User: The target is a spore coat protein U/FanG domain-containing protein from Acinetobacter: MRNFLVSSLILGSSLVALNTNAAGTDSTTFQVKITVNESCKFTNAQDVNFDAIDRSTGKQNTATGQLDITCTLGTPYKIALNGNGKMSNASNSGSTIAYNLFQDAQYSQAWDKSNTLANTGSGNSQALTVYAKLTGENNVEAGNYLDTVTATVTY

The starting minibinder is: DDKERFLRELYERFRRVARDSSPDYNFFKRAAQAGLEVYEQGGEDAFRLFLRGFERNLRRFLRANQ

In silico complex, binder last:
Amino acid sequence: MRNFLVSSLILGSSLVALNTNAAGTDSTTFQVKITVNESCKFTNAQDVNFDAIDRSTGKQNTATGQLDITCTLGTPYKIALNGNGKMSNASNSGSTIAYNLFQDAQYSQAWDKSNTLANTGSGNSQALTVYAKLTGENNVEAGNYLDTVTATVTY
Amino acid sequence: DDKERFLRELYERFRRVARDSSPDYNFFKRAAQAGLEVYEQGGEDAFRLFLRGFERNLRRFLRANQ
Repeated sequence: MRNFLVSSLILGSSLVALNTNAAGTDSTTFQVKITVNESCKFTNAQDVNFDAIDRSTGKQNTATGQLDITCTLGTPYKIALNGNGKMSNASNSGSTIAYNLFQDAQYSQAWDKSNTLANTGSGNSQALTVYAKLTGENNVEAGNYLDTVTATVTY
Repeated sequence: DDKERFLRELYERFRRVARDSSPDYNFFKRAAQAGLEVYEQGGEDAFRLFLRGFERNLRRFLRANQ
């Protein structure tokens, strides 16, 4: 008993199954949106602390501090440092010790109001070292000397 | 490797824009450190965004020092 009709039906069904899957399709789109604005923010600041000096020694003294800043990815920014260029004695403001701030460990690039540090935001916290060096004479009145430096980011 | 290629691209952009000016090594060094971190966290697309910002910053820097 040969089922050649079954073979024909199977072939017909296979062709219909392959062809009947050509139904219409429909699609649509939607957008997922966000706006990210450029921004910079100081997240921390570490003081510059010079080692104690003997009034009569006059040795060169250096110290470092740090600014932590977070700027959005790809945001160009500049940081200016505004201080008095001298630390004043808490007990006698006429007694001062001069200092300079620098962008680099070789003390070759000044860091002040006019000599800004330029950088590019990474999207994460960036640690920027403040290099400091005493200038001039160190034979001054004993006491505690300080200056307040304001860091300003422009972007 | 990819890191070396990206550092080379960053350096070539710096050198082309700086031309006969003394290169600011610290400016480039900061950009290289930041760019590598950006690449490691966000890949080539994030690095390309960083590089556009770097080029803007470099052009501003060079105008200020003319």

Where do they meet?

Reply: Mainly along the target's strands around Pro76 and Thr120 and the neighboring loops. Binder helix 2 lays Phe27 and Arg30 around target Ala118, while helix 3 sets Leu49 and Phe50 against target Leu73. All structures and binding effects here are a model's computed guesses, not measurements.

User: Rate binder mutations Gln41Lys/Phe50Asn: helpful, harmful or neutral?

Reply: Predicted to be harmful. Originally, Gln41 hydrogen-bonds to target Asn124, and Phe50 covers target Leu73, Thr120 and Gly121. The variant has no reliable placement, and either loss could be responsible.

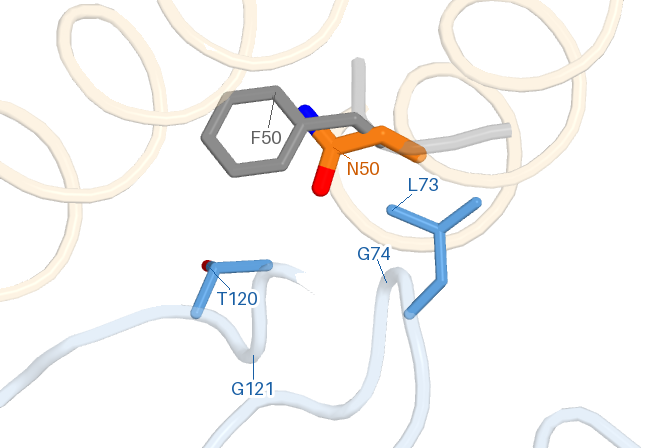
Phe50Asn near target Leu73 and Thr120, with the old side chain gray, the new one orange and target residues blue. Each close-up shows one of several predicted models, with close polar atoms joined by dashes; a bond that most other predictions lack is treated as absent in the text.

User: Does Phe50Leu alone improve binding?

Reply: No, a regression is predicted, with an uncertain pose. Leucine is still hydrophobic, so the patch at target Leu73 and Thr120 probably needs the ring's broad face.

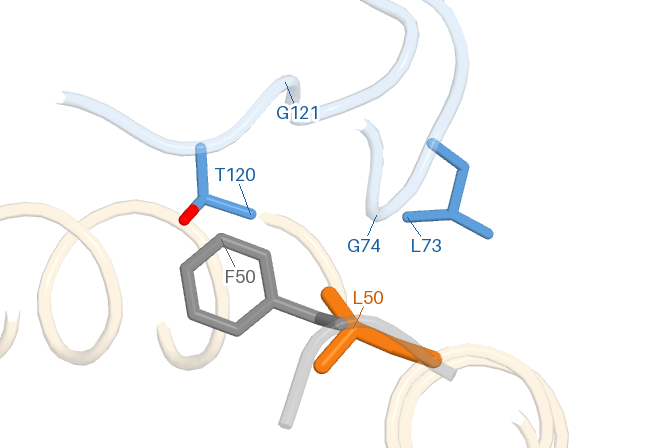
Phe50Leu beside target Leu73, Gly74, Thr120 and Gly121.

User: After Asp24Pro/Phe54Arg, is binding more or less avid?

Reply: Less avid, by prediction, and the docking is unclear. Proline cannot make Asp24's side-chain hydrogen bond to target Gln109, while arginine puts a charge where Phe54 grazes target Thr120. Either might matter.

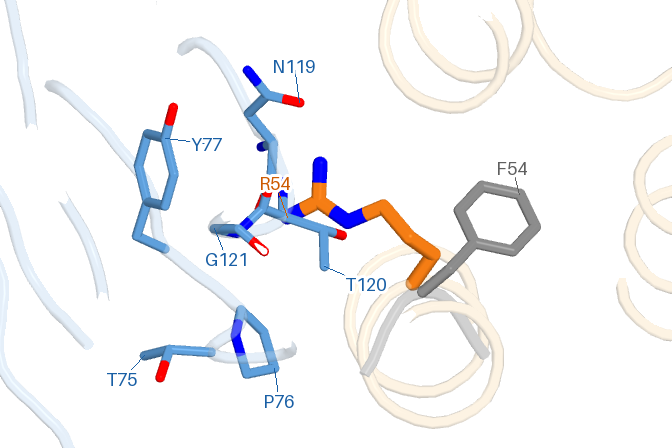
Phe54Arg, overlaid on the earlier pose, near target Pro76 and Thr120.

User: Does Asp20Pro/Ala46Met help or hurt?

Reply: It computes as neutral, so the starting sequence remains the working design. Met46 rests more fully on target Leu73 than alanine does, but binder Asp24 loses its bond to target Gln109, perhaps offsetting that. Position 20 makes no lasting contact either way.

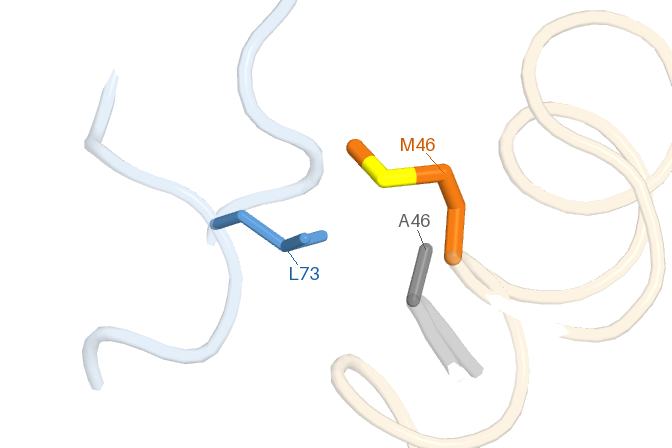
Ala46Met beside target Leu73.

User: Is Gly53Asn an improvement?

Reply: Yes, a large predicted one, and it becomes the working design. Glycine only brushes the target, whereas asparagine hydrogen-bonds to the target's Leu73 backbone and lies against Gly74. Binder Phe54 gains a backbone hydrogen bond with target Gly74, and binder Asn57 and Asn65 reach target Glu38 and Lys78, although binder Asp24 releases target Gln109. The amide plausibly anchors helix 3 by satisfying exposed backbone.

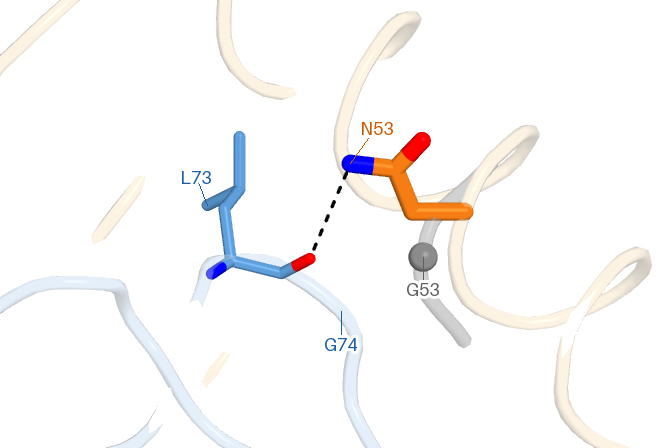
Gly53Asn by target Leu73 and Gly74, with the old binder overlaid on the new pose.

User: Does Arg30Trp/Glu37Thr tighten or loosen binding?

Reply: It is expected to loosen it greatly, leaving no dependable pose. Arg30 hydrogen-bonds to target Gln103 and the Ala118 backbone while lying along Leu117 and Asn119, a reach that rigid tryptophan probably cannot match. Glu37 only skims target Ser122, but its mutation may contribute.

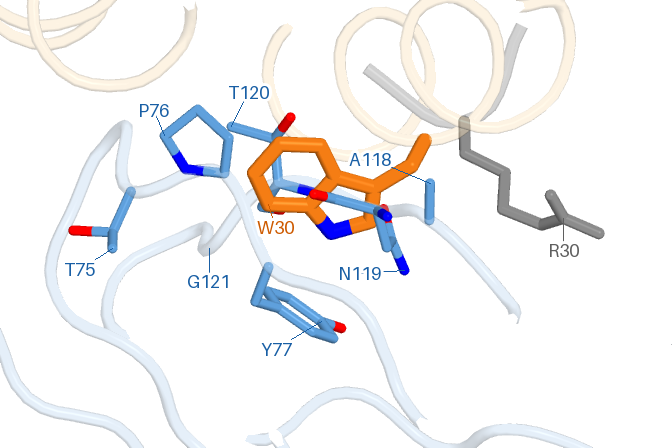
Arg30Trp, overlaid on the earlier pose, near target Ala118 and Asn119.

User: How does Ala31Leu/Arg60Ile rate?

Reply: It hurts badly in the prediction. Ala31 sits at the edge of target Asn119 and Thr120, and Arg60 grazes target Thr75 and Tyr155. Such light contacts explain little, and the new pose is unresolved, though leucine may crowd the interface.

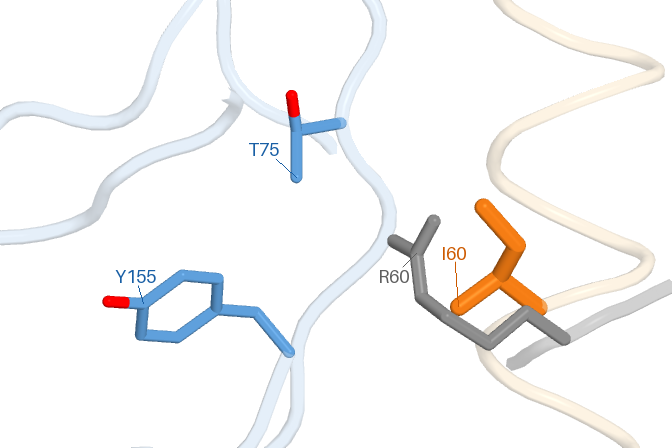
Arg60Ile, overlaid on the earlier pose, near target Thr75 and Tyr155.

User: Does Leu49Met/Phe54Gln improve on the working design?

Reply: No, it is a large computed regression, without a trustworthy placement. Leu49 normally meets target Leu73, and Phe54 covers target Pro76 and Thr120. Polar glutamine may replace that ring poorly, but this trial cannot separate the mutations.

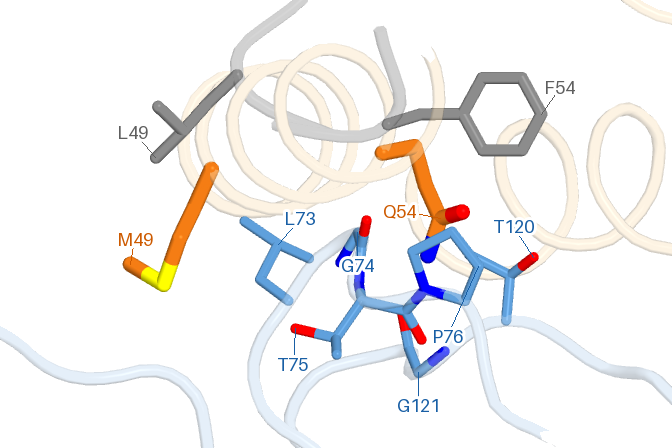
Leu49Met/Phe54Gln, overlaid on the earlier pose, near target Leu73, Pro76 and Thr120.

User: Is binding more or less avid with Arg30Ile/Phe54Ser?

Reply: Far less, the model suggests, and it settles on no clear pose. Isoleucine cannot supply arginine's hydrogen bonds to target Gln103 and Ala118, and serine offers target Pro76 little surface. Both losses could count.

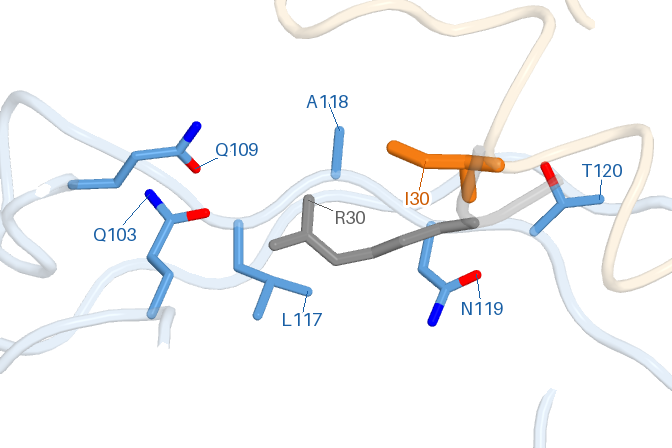
Arg30Ile among target Gln103, Leu117, Ala118 and Asn119.

User: Is Phe61Tyr helpful, harmful or neutral?

Reply: Very harmful, as modelled. Phenylalanine spans target Pro76, Tyr77 and Lys78, while tyrosine keeps only Pro76. Binder Phe27 also loses target Asn119, and binder Phe54 loses target Thr120. The added hydroxyl presumably fits poorly and shifts the neighboring rings.

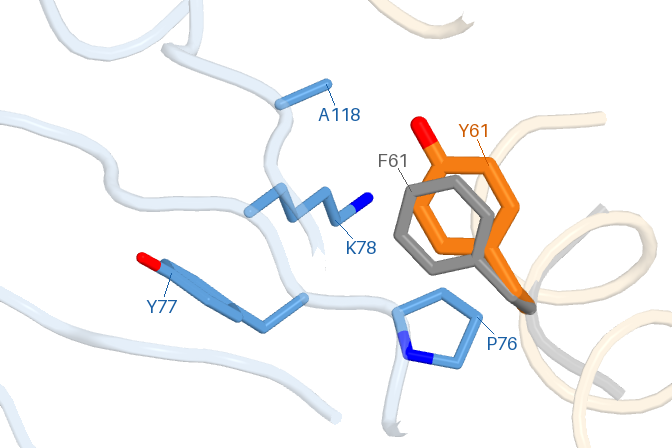
Phe61Tyr beside target Pro76, Tyr77 and Lys78.

User: Does Asp2Leu/Asn57Ser represent an improvement?

Reply: Yes, a predicted improvement, and both mutations join the working design. Ser57 retains asparagine's hydrogen bond to target Glu38 and contact with Pro76, while binder Arg60 gains a salt bridge to that glutamate. The smaller serine may make room for it. Position 2 has no persistent contact before or after, but could act indirectly.

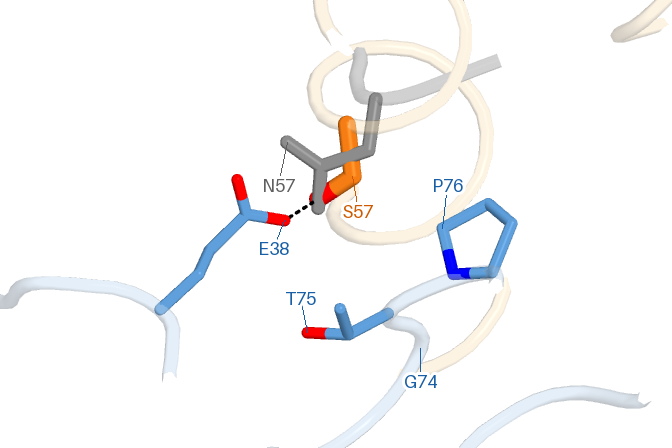
Asn57Ser near target Glu38 and Pro76.

User: After Phe50Asp/Phe61Leu, is binding stronger or weaker?

Reply: Much weaker, by prediction, with no convincing pose. Aspartate brings charge to where Phe50 covers target Leu73, and leucine removes the ring spanning target Pro76 to Lys78. Burying a charge and shrinking a contact could both be costly.

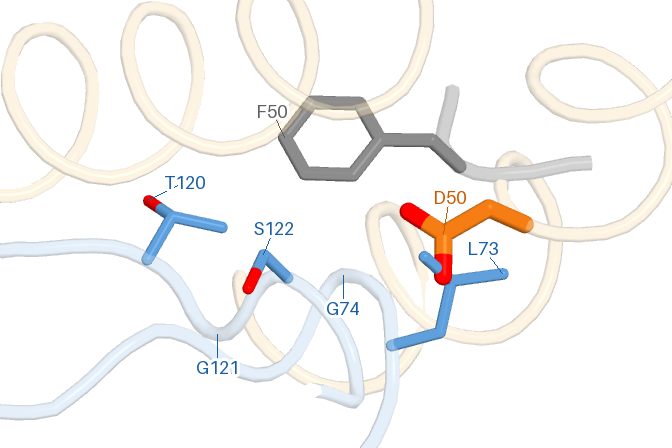
Phe50Asp, overlaid on the earlier pose, near target Leu73, Gly74 and Thr120.

User: How would you rate Phe14Tyr/Arg59Pro?

Reply: It is predicted to help, and both are carried forward. Neither position steadily touches the target before or after, so the contacts do not explain the gain. Proline usually disrupts helices, making this a poor basis for a general rule.

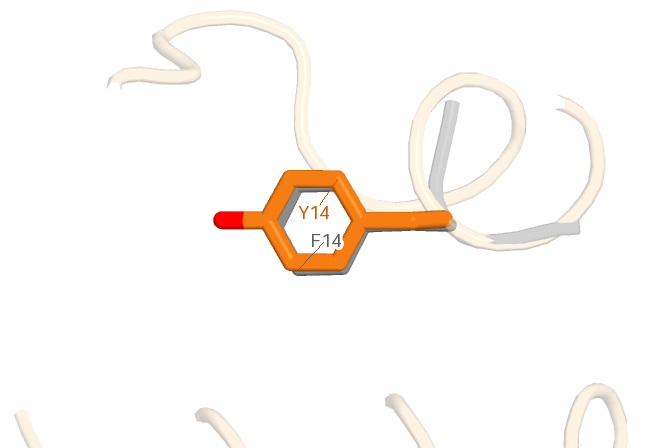
Phe14Tyr, with no target residue close enough to draw.

User: Is Asn26Gln/Ala46Glu an improvement?

Reply: No, a computed regression. Gln26 touches target Gln109 but lacks asparagine's hydrogen bond, and Glu46 presses a charged side chain against target Leu73, which alanine hardly reaches. Binder Ala34 gains contact with target Thr120, but binder Phe54 loses its backbone bond to target Gly74. The lost bonds may outweigh the added packing.

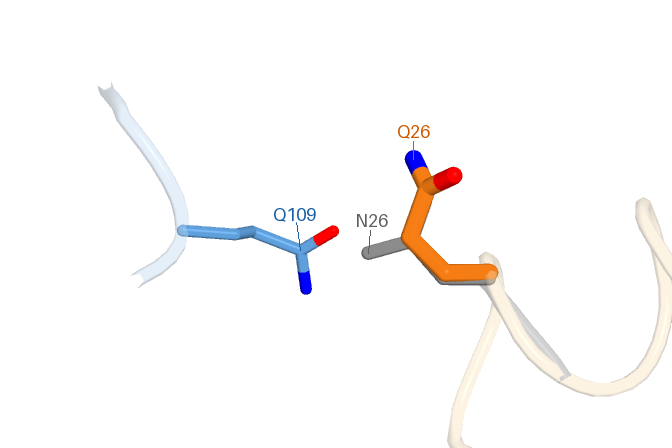
Asn26Gln beside target Gln109.

User: Does Asn53Tyr/Phe54Leu bind more or less avidly?

Reply: Far less avidly in the model, and its position is uncertain. Tyrosine replaces the compact amide bonded to the target's Leu73 backbone, and leucine replaces the ring over target Pro76 and Thr120. Either could unseat helix 3.

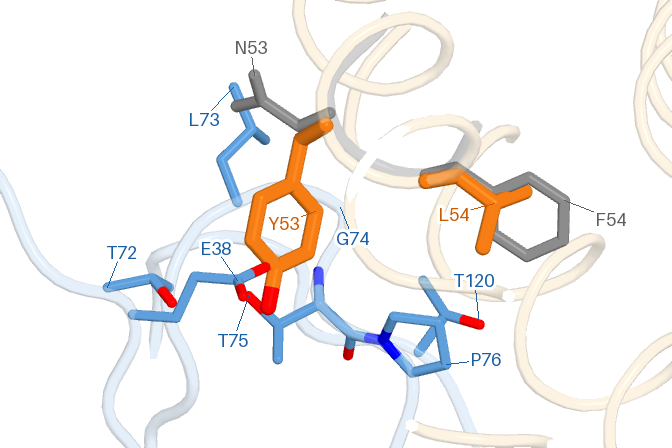
Asn53Tyr/Phe54Leu, overlaid on the earlier pose, near target Leu73, Gly74 and Pro76.

User: Does Phe50Tyr/Arg60Lys help or hurt?

Reply: Neither, by prediction, so the working design stands. Tyr50 keeps phenylalanine's contacts with target Leu73, Gly74 and Thr120, consistent with a need for a ring. Lys60 loses arginine's salt bridge and only skirts target Glu38 and Tyr155, so that bridge may be dispensable, unless tyrosine compensates.

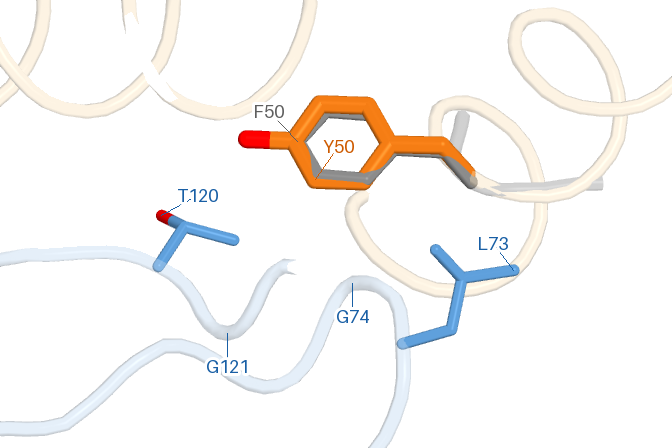
Phe50Tyr beside target Leu73, Gly74 and Thr120.

User: Which design comes out best?

Reply: The one carrying Asp2Leu/Phe14Tyr/Gly53Asn/Asn57Ser/Arg59Pro, predicted to bind far better than the start: DLKERFLRELYERYRRVARDSSPDYNFFKRAAQAGLEVYEQGGEDAFRLFLRNFERSLPRFLRANQ

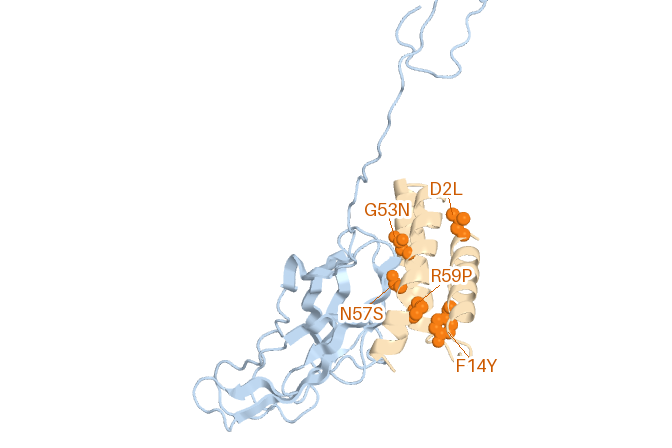
The final complex, with the target pale blue, the binder pale orange and side chains that differ from the start as orange spheres.

User: What does this target want from a binder?

Reply: The predictions favor aromatic rings along helix 3: phenylalanine or apparently tyrosine at 50 over target Leu73, Phe54 over target Pro76 and Thr120, and Phe61 across target Pro76 to Lys78. Among these rings, they strongly favor Asn53, a short amide that bonds to the target's backbone.

Around that core, they favor polar partners: binder Asn26 for target Gln109, binder Arg30 for target Gln103 and the Ala118 backbone, and binder Ser57 and Arg60 for target Glu38. Those preferences, like the one for Phe54, rest on paired mutations and are less certain.

They argue against leucine at 50 and an added hydroxyl at 61. More tentatively, they disfavor small polar or charged replacements for the interface rings, and hydrophobic replacements for Arg30.